# Side-chain swaps in a minibinder against a putative 3-methyladenine DNA glycosylase

The target was a putative 3-methyladenine DNA glycosylase from the Bacteroidota/Chlorobiota group.

Target sequence: MRSPENLLPVSFYSRSDVTLVSRELLGKRLCTLIDGHFTSGIIIETEAYCGRGDKACHANNGKRTPRTEVMFGKPGHAYIYLCYGIHHLFNVVTNREGLADAVLVRAVLPESGVERMQQRRGGTTFKNLTSGPGKFTQALGITTHFNKTSLFTKPVWIEDTPLMISPSDIARSKRIGIDYAEEDAHRPWRYTIDPASLKEEEEEEE

Starting binder sequence: MSLREFFVNLFDKYAPSFHNSSSVQLAQIKIAIFLYKLDDDDDDDDSEETVEEARRLYREYMRAVRRARREQQ

The two are predicted to dock like this:
């Protein structure tokens, strides 16, 4: 049975710069143990949302509703909501309690549990398993049932990895699907890495 | 059996026991990247270069596993 290990500390999530947390989540392992099946993916795309002056953020200007309440809570907790009635979107709550910042995870590189991911996704191709924000949540079994849960324990958690991501590996672009945010729609707060272009570590020394 | 199926089975065999080893984790991520690069359309006709890379990654993974196993004993 797979157990949570190499957890990120609370201090990783509680930092006040949501763009920094968004970038540093790249290369981390998102893990689930759901219905007795372990799955994992390496985070390769994130978006930052700030609750103070970001028109794209659900909690902008301190808007506190039953839906956004979790964003004002403890960092390192999941904020999961259903979009268009069919896509679960997975967010990581950041900053300190009382401040509503979050990171949307948009894509992961499939790692463990690929057969289960394929079953959940209806037998789609490998590259189509986890390449979008609703695709990877379906593949990993993430639903609103896990909203507000801690990312420090089962059944949904994030682990550190030995994968080295340099600043030059990270592309920055505007966030997707937020035209309603006017001038804030142009902020370069979507962060991506391309697994195919990452430099392999040098051959070992052993 | 495709390279994807081979490595998926390999992960199922060893990852539960050795996932806490940094060397095993890194070798596993390298394999995940390799599988990401593979062409989804043609699992039957892997190039000589692709097979060579797969063999290198397998050896690295098994070396990490053997080291991690010794450290647990």
């Amino acid at each position: 049975m797979r157990s949570p290990e190499n957890l990120l500390p609370v201090s990783f999530y509680s930092r006040s710069d949501v763009t920094l947390v968004s970038r540093e989540l790249l290369g981390k392992r998102l893990c689930t143990l759901i219905d007795g099946h372990f799955t994992s993916g390496i985070i390769i795309e994130t978006e930052a949302y700030c609750g103070r002056g970001d028109k794209a953020c659900h909690a902008n200007n301190g808007k506190r509703t039953p839906r956004t309440e979790v964003m004002f809570g403890k960092p390192g907790h999941a904020y999961i909501y259903l979009c268009y009635g069919i896509h679960h979107l997975f967010n990581v709550v950041t900053n300190r309690e009382g401040l509503a910042d979050a990171v949307l995870v948009r894509a992961v590189l499939p790692e463990s549990g690929v057969e289960r991911m394929q079953q959940r996704r209806g037998g789609t191709t490998f590259k189509n398993l986890t390449s979008g924000p609703g695709k990877f949540t379906q593949a990993l079994g993430i639903t609103t049932h896990f909203n507000k849960t801690s990312l420090f324990t089962k059944p949904v958690w994030i682990e550190d990895t030995p994968l080295m991501i340099s600043p030059s590996d990270i592309a920055r672009s505007k966030r997707i699907g937020i035209d309603y945010a006017e001038e804030d729609a142009h902020r370069p707060w979507r962060y991506t890495i391309d697994p195919a272009s990452l430099k392999e570590e040098e051959e070992e020394e052993e | 059996m495709s390279l994807r199926e081979f490595f998926v089975n390999l992960f199922d065999k060893y990852a539960p026991s050795f996932h806490n080893s940094s060397s095993v984790q890194l070798a596993q991520i390298k394999i995940a990247i390799f599988l990401y690069k593979l062409d989804d359309d043609d699992d039957d006709d892997d190039s000589e270069e692709t097979v060579e890379e797969a063999r290198r990654l397998y050896r690295e993974y098994m070396r990490a596993v053997r080291r991690a196993r010794r450290e647990q004993q």

None of these binders was made or assayed, and all structures and binding effects are predictions.

Mutant 1. Carrying A32E, R56L and R63M, the binder was predicted to bind far less readily than the starting design, which remained the incumbent. The mutant could not be placed reliably on the target. Ala32, in binder helix 2, had rested on target Leu109, so glutamate probably brought a charge against a nonpolar surface. In helix 3, R56L removed a salt bridge to target Glu200, while binder Arg63 had no steady partner to lose.

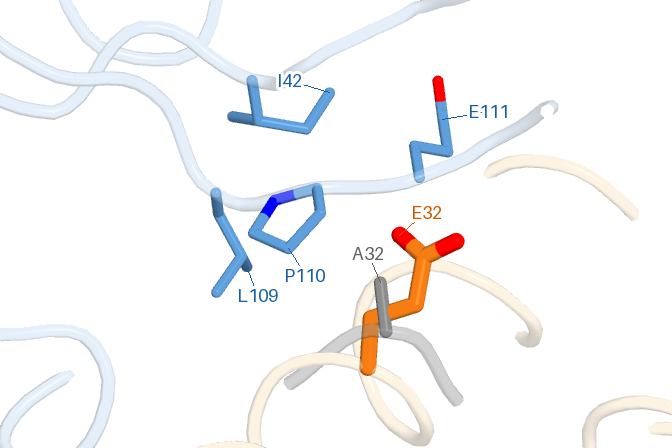
A32E beside target Ile42, Leu109, Pro110 and Glu111, with the old side chain gray, the new one orange and target residues blue. Only one of the repeated predictions is pictured each time, with dashes for its possible hydrogen bonds; only those that persist from model to model count as bonds in the text.

Mutant 2. With N9D, Y36F and R63Y, the binder ranked below the incumbent in predicted binding. Binder Phe36 kept the tyrosine's contacts with target Leu109, Pro195 and Ala196, and neither of the other new residues engaged the target steadily. Binder Asn20 gained packing on target Glu5, but binder Arg56 lost its salt bridge. That loss, the missing hydroxyl or the new negative charge near target Glu115 may have contributed.

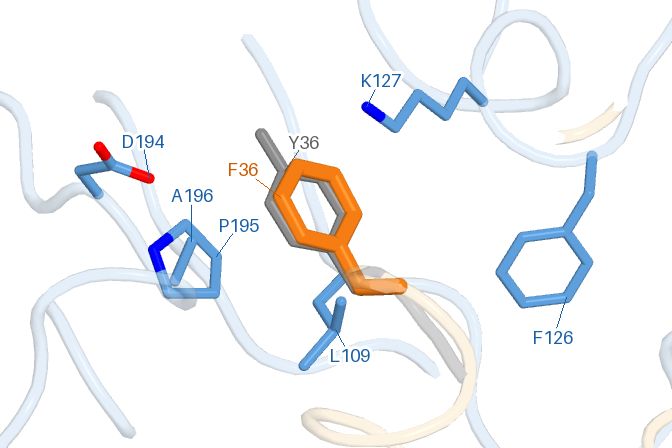
Y36F with target Leu109, Phe126, Lys127, Pro195 and Ala196.

Mutant 3. Bearing I29F, A32G and I33N, the binder was modelled as binding far less strongly, and no dependable complex emerged. In the incumbent, Ile29 had lain against target Ile42, Thr161 and Leu163, Ala32 against target Leu109, and Ile33 against target Pro195. A bulky ring, a helix-weakening glycine and a polar amide could each have disturbed this largely nonpolar face.

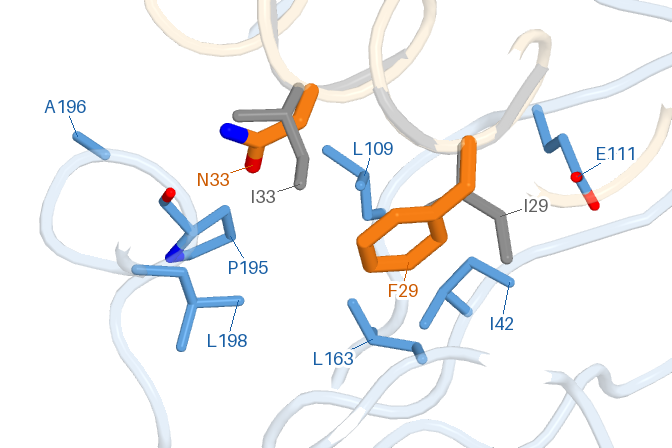
I29F and I33N laid onto the incumbent's pose, with target Ile42, Leu109, Leu163 and Pro195.

Mutant 4. Due to L26R, L35M and Y36R, the predicted interaction was severely undermined, and the binder's position became uncertain. Binder Leu26 had touched target Pro162 and Glu201, and binder Leu35 had leaned on target Phe126. Arginines were plausibly poor replacements for the leucine and tyrosine that covered the target's prolines. The milder methionine swap could not be judged separately.

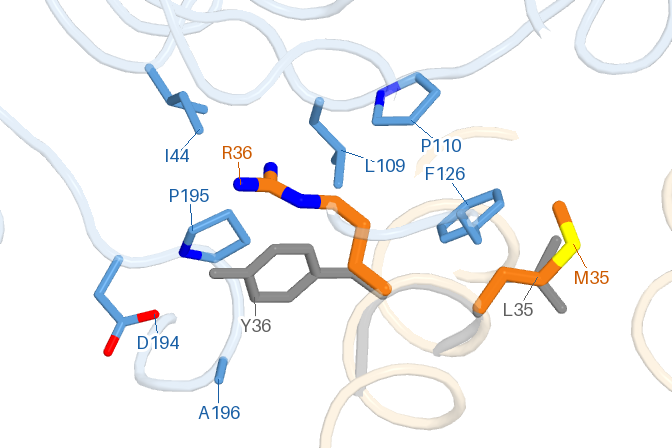
Y36R and L35M laid onto the incumbent's pose, with target Leu109, Phe126, Pro195 and Ala196.

Mutant 5. Once Q25N, Q28Y and E53R were applied, computed binding went down, with no trustworthy arrangement of the two chains. Binder Gln25 had hydrogen-bonded to target Arg29, and binder Gln28 to target Glu111 and Ser112. The shorter asparagine and bulkier tyrosine may have missed those bonds. E53R removed a like charge near target Glu200, but any benefit was outweighed.

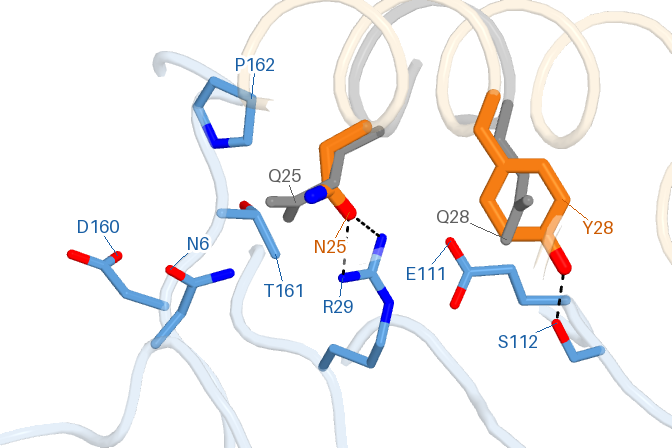
Q25N and Q28Y with target Arg29, Glu111, Ser112 and Pro162.

Mutant 6. When N20H, I33V and D40N were introduced, the modelled complex was weaker. Binder His20 met target Glu5, and binder Val33 touched target Leu198 as well as Pro195. Binder Asp40 had contacted target Thr125 and hydrogen-bonded to the backbone of target Lys127, whereas asparagine only grazed that lysine. This loss may have outweighed the gains, which included a bond from binder Asp39 to the same backbone.

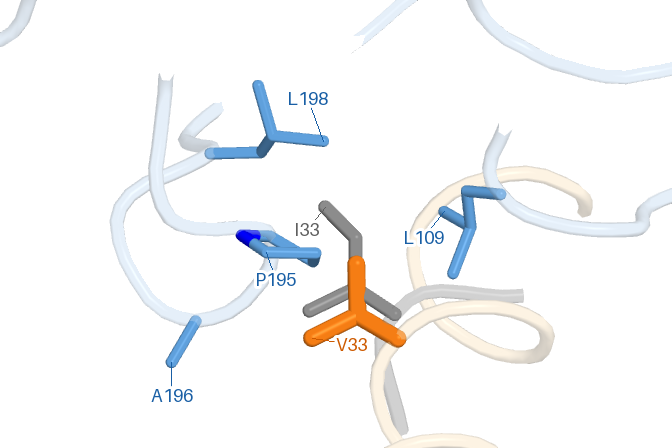
I33V with target Leu109, Pro195, Ala196 and Leu198.

Mutant 7. Carrying Q25F, L26Y and L35A, the binder was expected to bind much less readily, and it had no well-defined placement. Phenylalanine could not reproduce the hydrogen bond from binder Gln25 to target Arg29, and adjacent aromatic rings may have crowded target Pro162. Alanine also offered target Phe126 much less surface than binder Leu35 had.

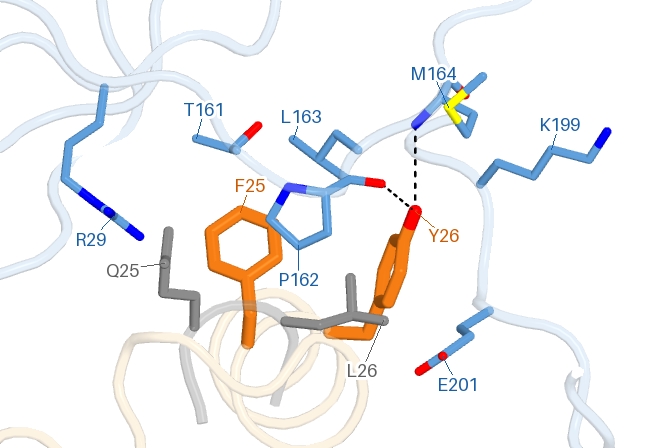
Q25F and L26Y with target Arg29, Pro162, Leu163 and Glu201.

Mutant 8. With Q25M, A32G and L35A, the binder ranked far below the incumbent in predicted binding. Its new contacts could not be established. Methionine lacked the amide that had bonded to target Arg29, while the other swaps trimmed the side chains facing target Leu109 and Phe126. Helix 2 probably lost polar and nonpolar support together.

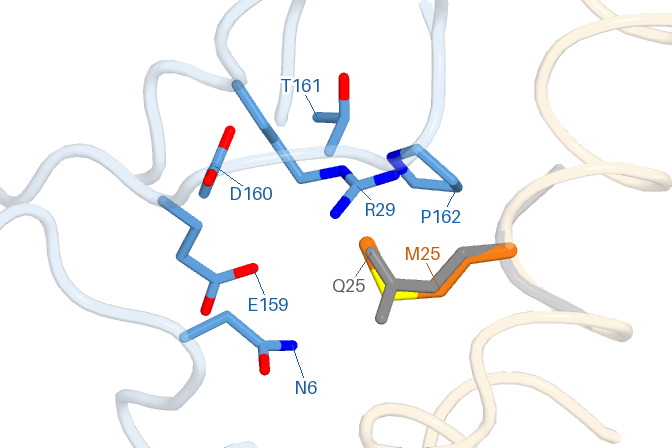
Q25M laid onto the incumbent's pose, with target Arg29, Thr161 and Pro162.

Mutant 9. Bearing L35V, Y36S and D40I, the binder was computed to bind much less strongly, and its docking was unresolved. Serine removed the ring that had covered target Leu109, Pro195 and Ala196. Valine shortened the reach toward target Phe126, and the isoleucine side chain could not bond to the backbone of target Lys127. Any of these could have loosened this end of helix 2.

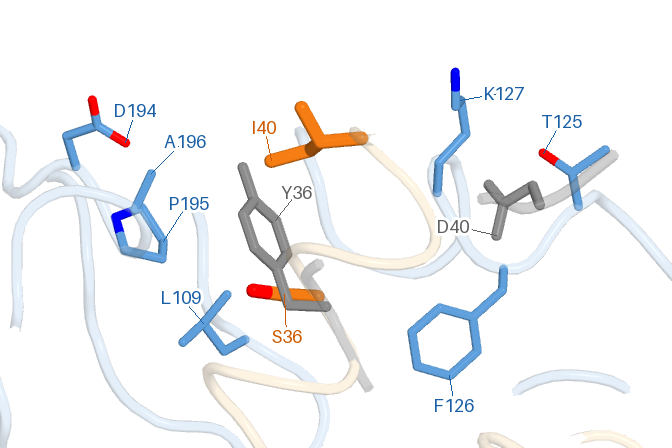
Y36S and D40I with target Leu109, Thr125, Lys127 and Pro195.

Mutant 10. Due to N20D, I29L and R56Q, the modelled interaction was greatly undermined, leaving no reliable bound structure. N20D placed an acid near target Glu5, and R56Q removed the charge paired with target Glu200. Leucine, branched differently from isoleucine, may also have fitted less well against target Ile42 and Leu163. The old contacts did not fully explain so large a drop.

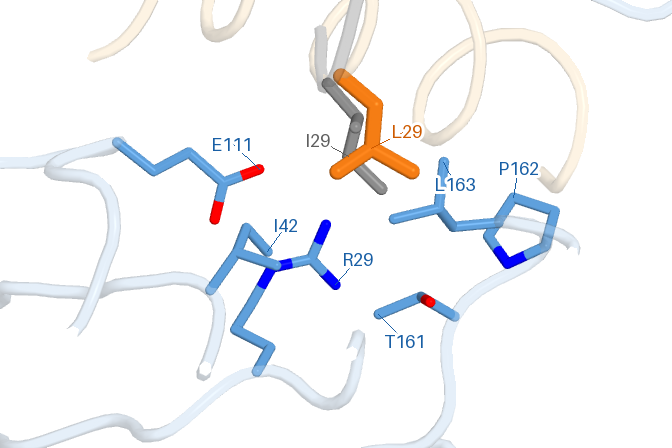
I29L with target Ile42, Thr161, Pro162 and Leu163.

Mutant 11. Once L26W, R56F and R63E were applied, predicted binding fell sharply, and the binder found no convincing position. Tryptophan may have been too large for the site binder Leu26 had occupied beside target Pro162 and Glu201. The other swaps removed the salt bridge to target Glu200 and made helix 3 more negative, which probably suited the target's acidic tail poorly.

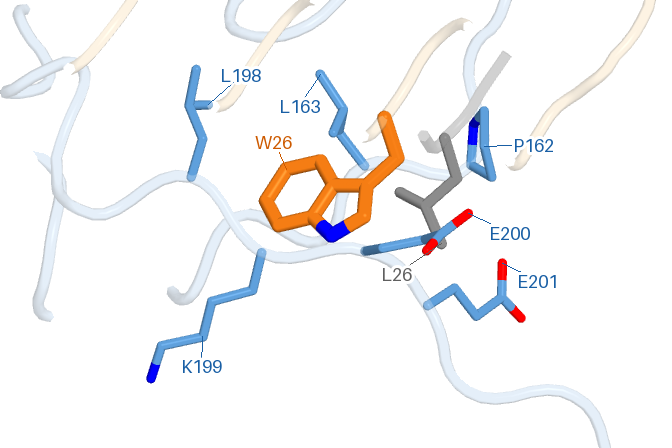
L26W with target Pro162, Leu163, Glu200 and Glu201.

Mutant 12. When H19P, Q28K and Y36W were introduced, the predicted complex was far tighter, and this mutant became the incumbent. Binder Trp36 kept target Leu109 and Pro195, gave up Ala196 and reached Pro110 and Lys127, suggesting that the larger ring filled this surface better. Binder Lys28 retained the hydrogen bond to target Ser112 and set a positive charge against target Glu111, though it no longer hydrogen-bonded there. Binder Pro19 lost the histidine's contacts with target Arg2 and Glu5, but binder Asn20 now bonded to that glutamate, and binder Asp12 to the backbone of target Gly113. The gain could not be assigned to any one swap.

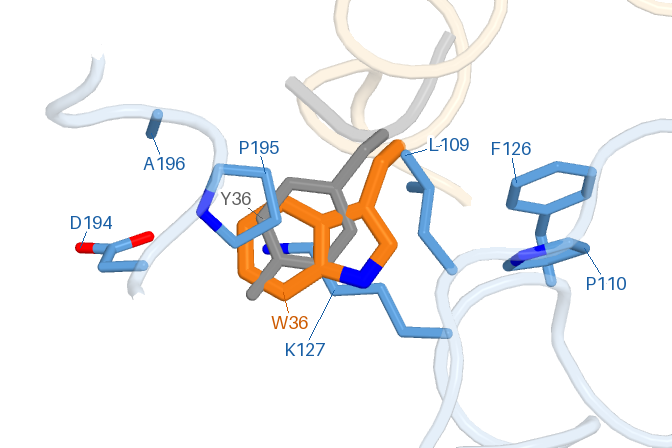
Y36W with target Leu109, Pro110, Phe126, Lys127 and Pro195.

Mutant 13. Carrying R4L, A32L and D42G as well, the binder was predicted to bind more readily, and it replaced the incumbent. Binder Leu32 extended from target Leu109 to Pro110 and Glu111, plausibly filling space that alanine had left open. Binder Leu4 rested on target Phe126 as arginine had, and binder position 42 stayed off the interface. Binder Trp36 gained target Phe126, and binder Asp39 bonded to target Thr125 and the Lys127 backbone, although binder Ile29 lost target Ile42 and Thr161. The swaps' separate contributions were unknown.

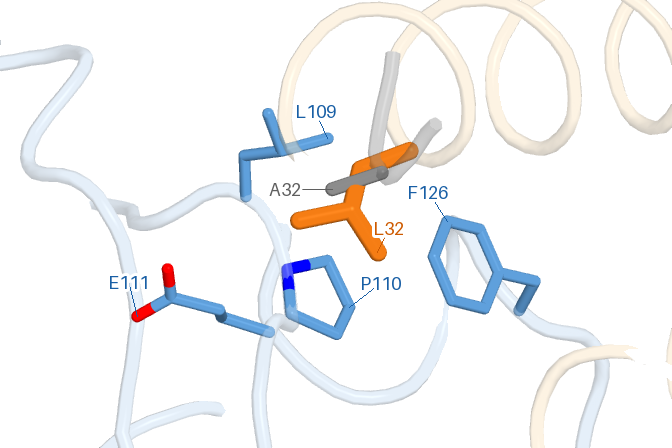
A32L with target Leu109, Pro110, Glu111 and Phe126.

Mutant 14. With K30I, K37P and E60D, the binder ranked far below the new incumbent in computed binding and could not be positioned with confidence. Binder Lys30 and Glu60 had made no steady target contact, whereas binder Lys37 had touched target Ala196. Proline was the likeliest cause, since it lacks a backbone amide hydrogen and could have distorted helix 2 directly beside binder Trp36.

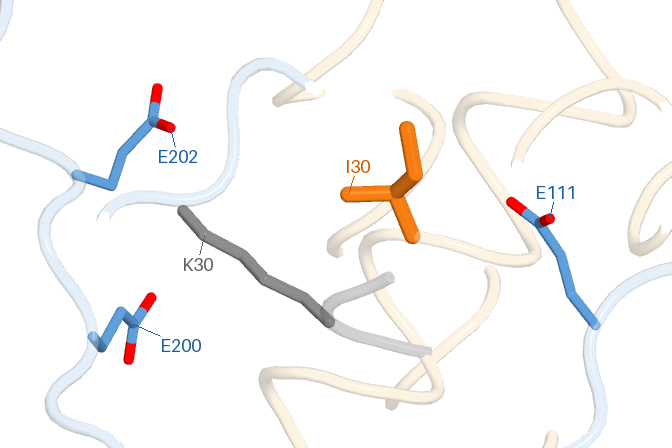
K30I laid onto the incumbent's pose, with target Glu111, Glu200 and Glu202.

Mutant 15. Bearing I33A, D45E and T50V, the binder was modelled as binding with about the same strength, and the swaps were not kept. Binder Ala33 still touched target Pro195, and the other swapped positions remained out of contact. Binder Asp12 lost its backbone bonds to target Gly113 and Val114. New packing may have compensated, with binder Leu4 meeting target Val114 and binder Ile29 meeting target Ile42 and Leu198.

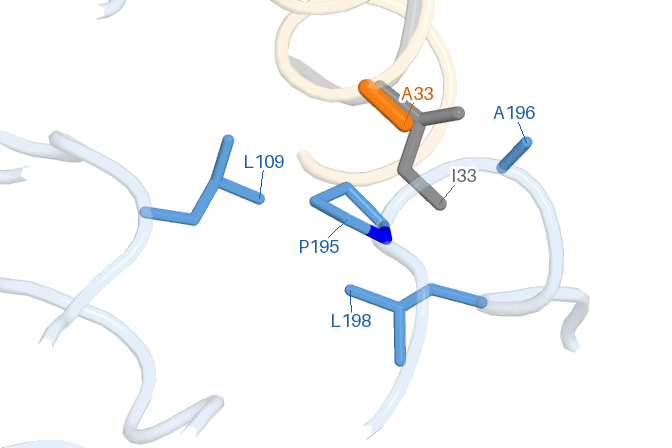
I33A with target Leu109, Pro195, Ala196 and Leu198.

Mutant 16. Due to S22K, K30R and D43L, the predicted interaction was undermined, and the incumbent stood. Binder Lys22 touched target Pro162 as serine had, binder Arg30 only brushed target Glu201 and Glu202, and binder Leu43 found no steady partner. Binder Leu32, Trp36 and Asp39 gained contacts around target Phe126 and Ser131. Binder Asp12 lost the same bonds as in mutant 15, where the outcome had been neutral, so the contacts did not explain the decline.

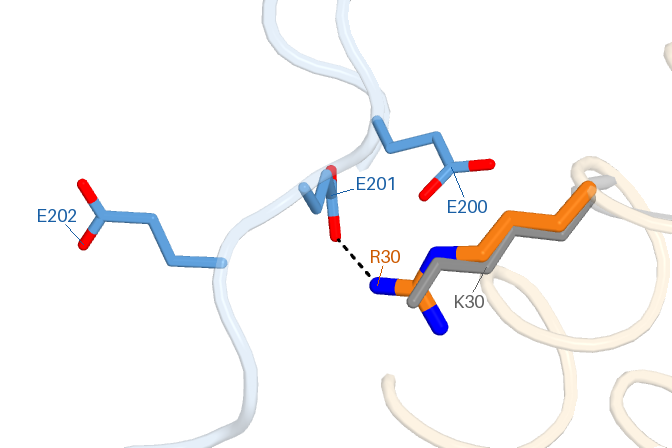
K30R with target Glu200, Glu201 and Glu202.

The best design overall was mutant 13, which carried R4L, H19P, Q28K, A32L, Y36W and D42G. Its predicted binding was far better than that of the starting design, and its interface was modelled with confidence.

Final binder sequence: MSLLEFFVNLFDKYAPSFPNSSSVQLAKIKILIFLWKLDDDGDDDDSEETVEEARRLYREYMRAVRRARREQQ

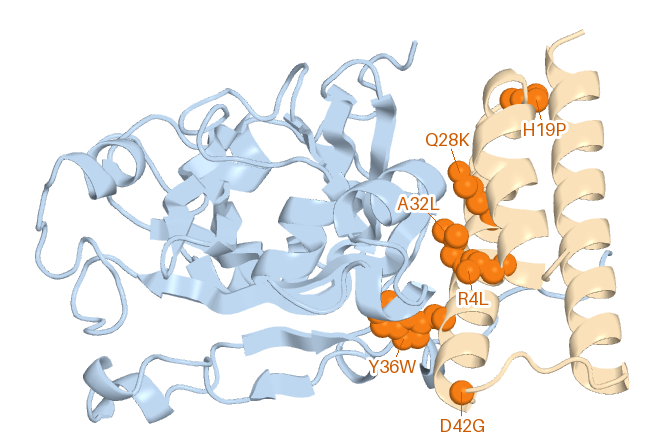
The whole final complex, with the target pale blue, the binder pale orange and side chains that differ from the start as orange spheres.

The predictions favored an intact helix 2 with a broad nonpolar face. At its center were leucine at binder position 32 and tryptophan at 36, both on target Leu109 and Pro110, with the ring also reaching target Ile44, Phe126, Lys127 and Pro195. Binder Leu26, Ile29 and Leu35 covered target Pro162, Leu163 and Phe126, respectively, while either isoleucine or alanine served at binder position 33. From helix 1, Leu4 and Val8 added nonpolar contacts with target Phe126 and Val114.

Around that face, the predictions favored polar partners: binder Gln25 for target Arg29, binder Lys28 for target Glu111 and Ser112, and binder Asp39 and Asp40 for the target's Thr125 to Lys127 segment. Farther out, binder Asn20 paired with target Glu5, binder Asp12 with the backbone around target Gly113, and binder Arg67 with target Glu205.

The predictions disfavored glutamate or glycine at binder position 32, loss of the aromatic ring at 36, smaller side chains at 35, bulky ones at 26 and proline at 37. Every mutant that replaced binder Gln25, Ile29, Asp40 or Arg56 also fared worse. Because the swaps were always made in groups, each of these preferences remained an inference.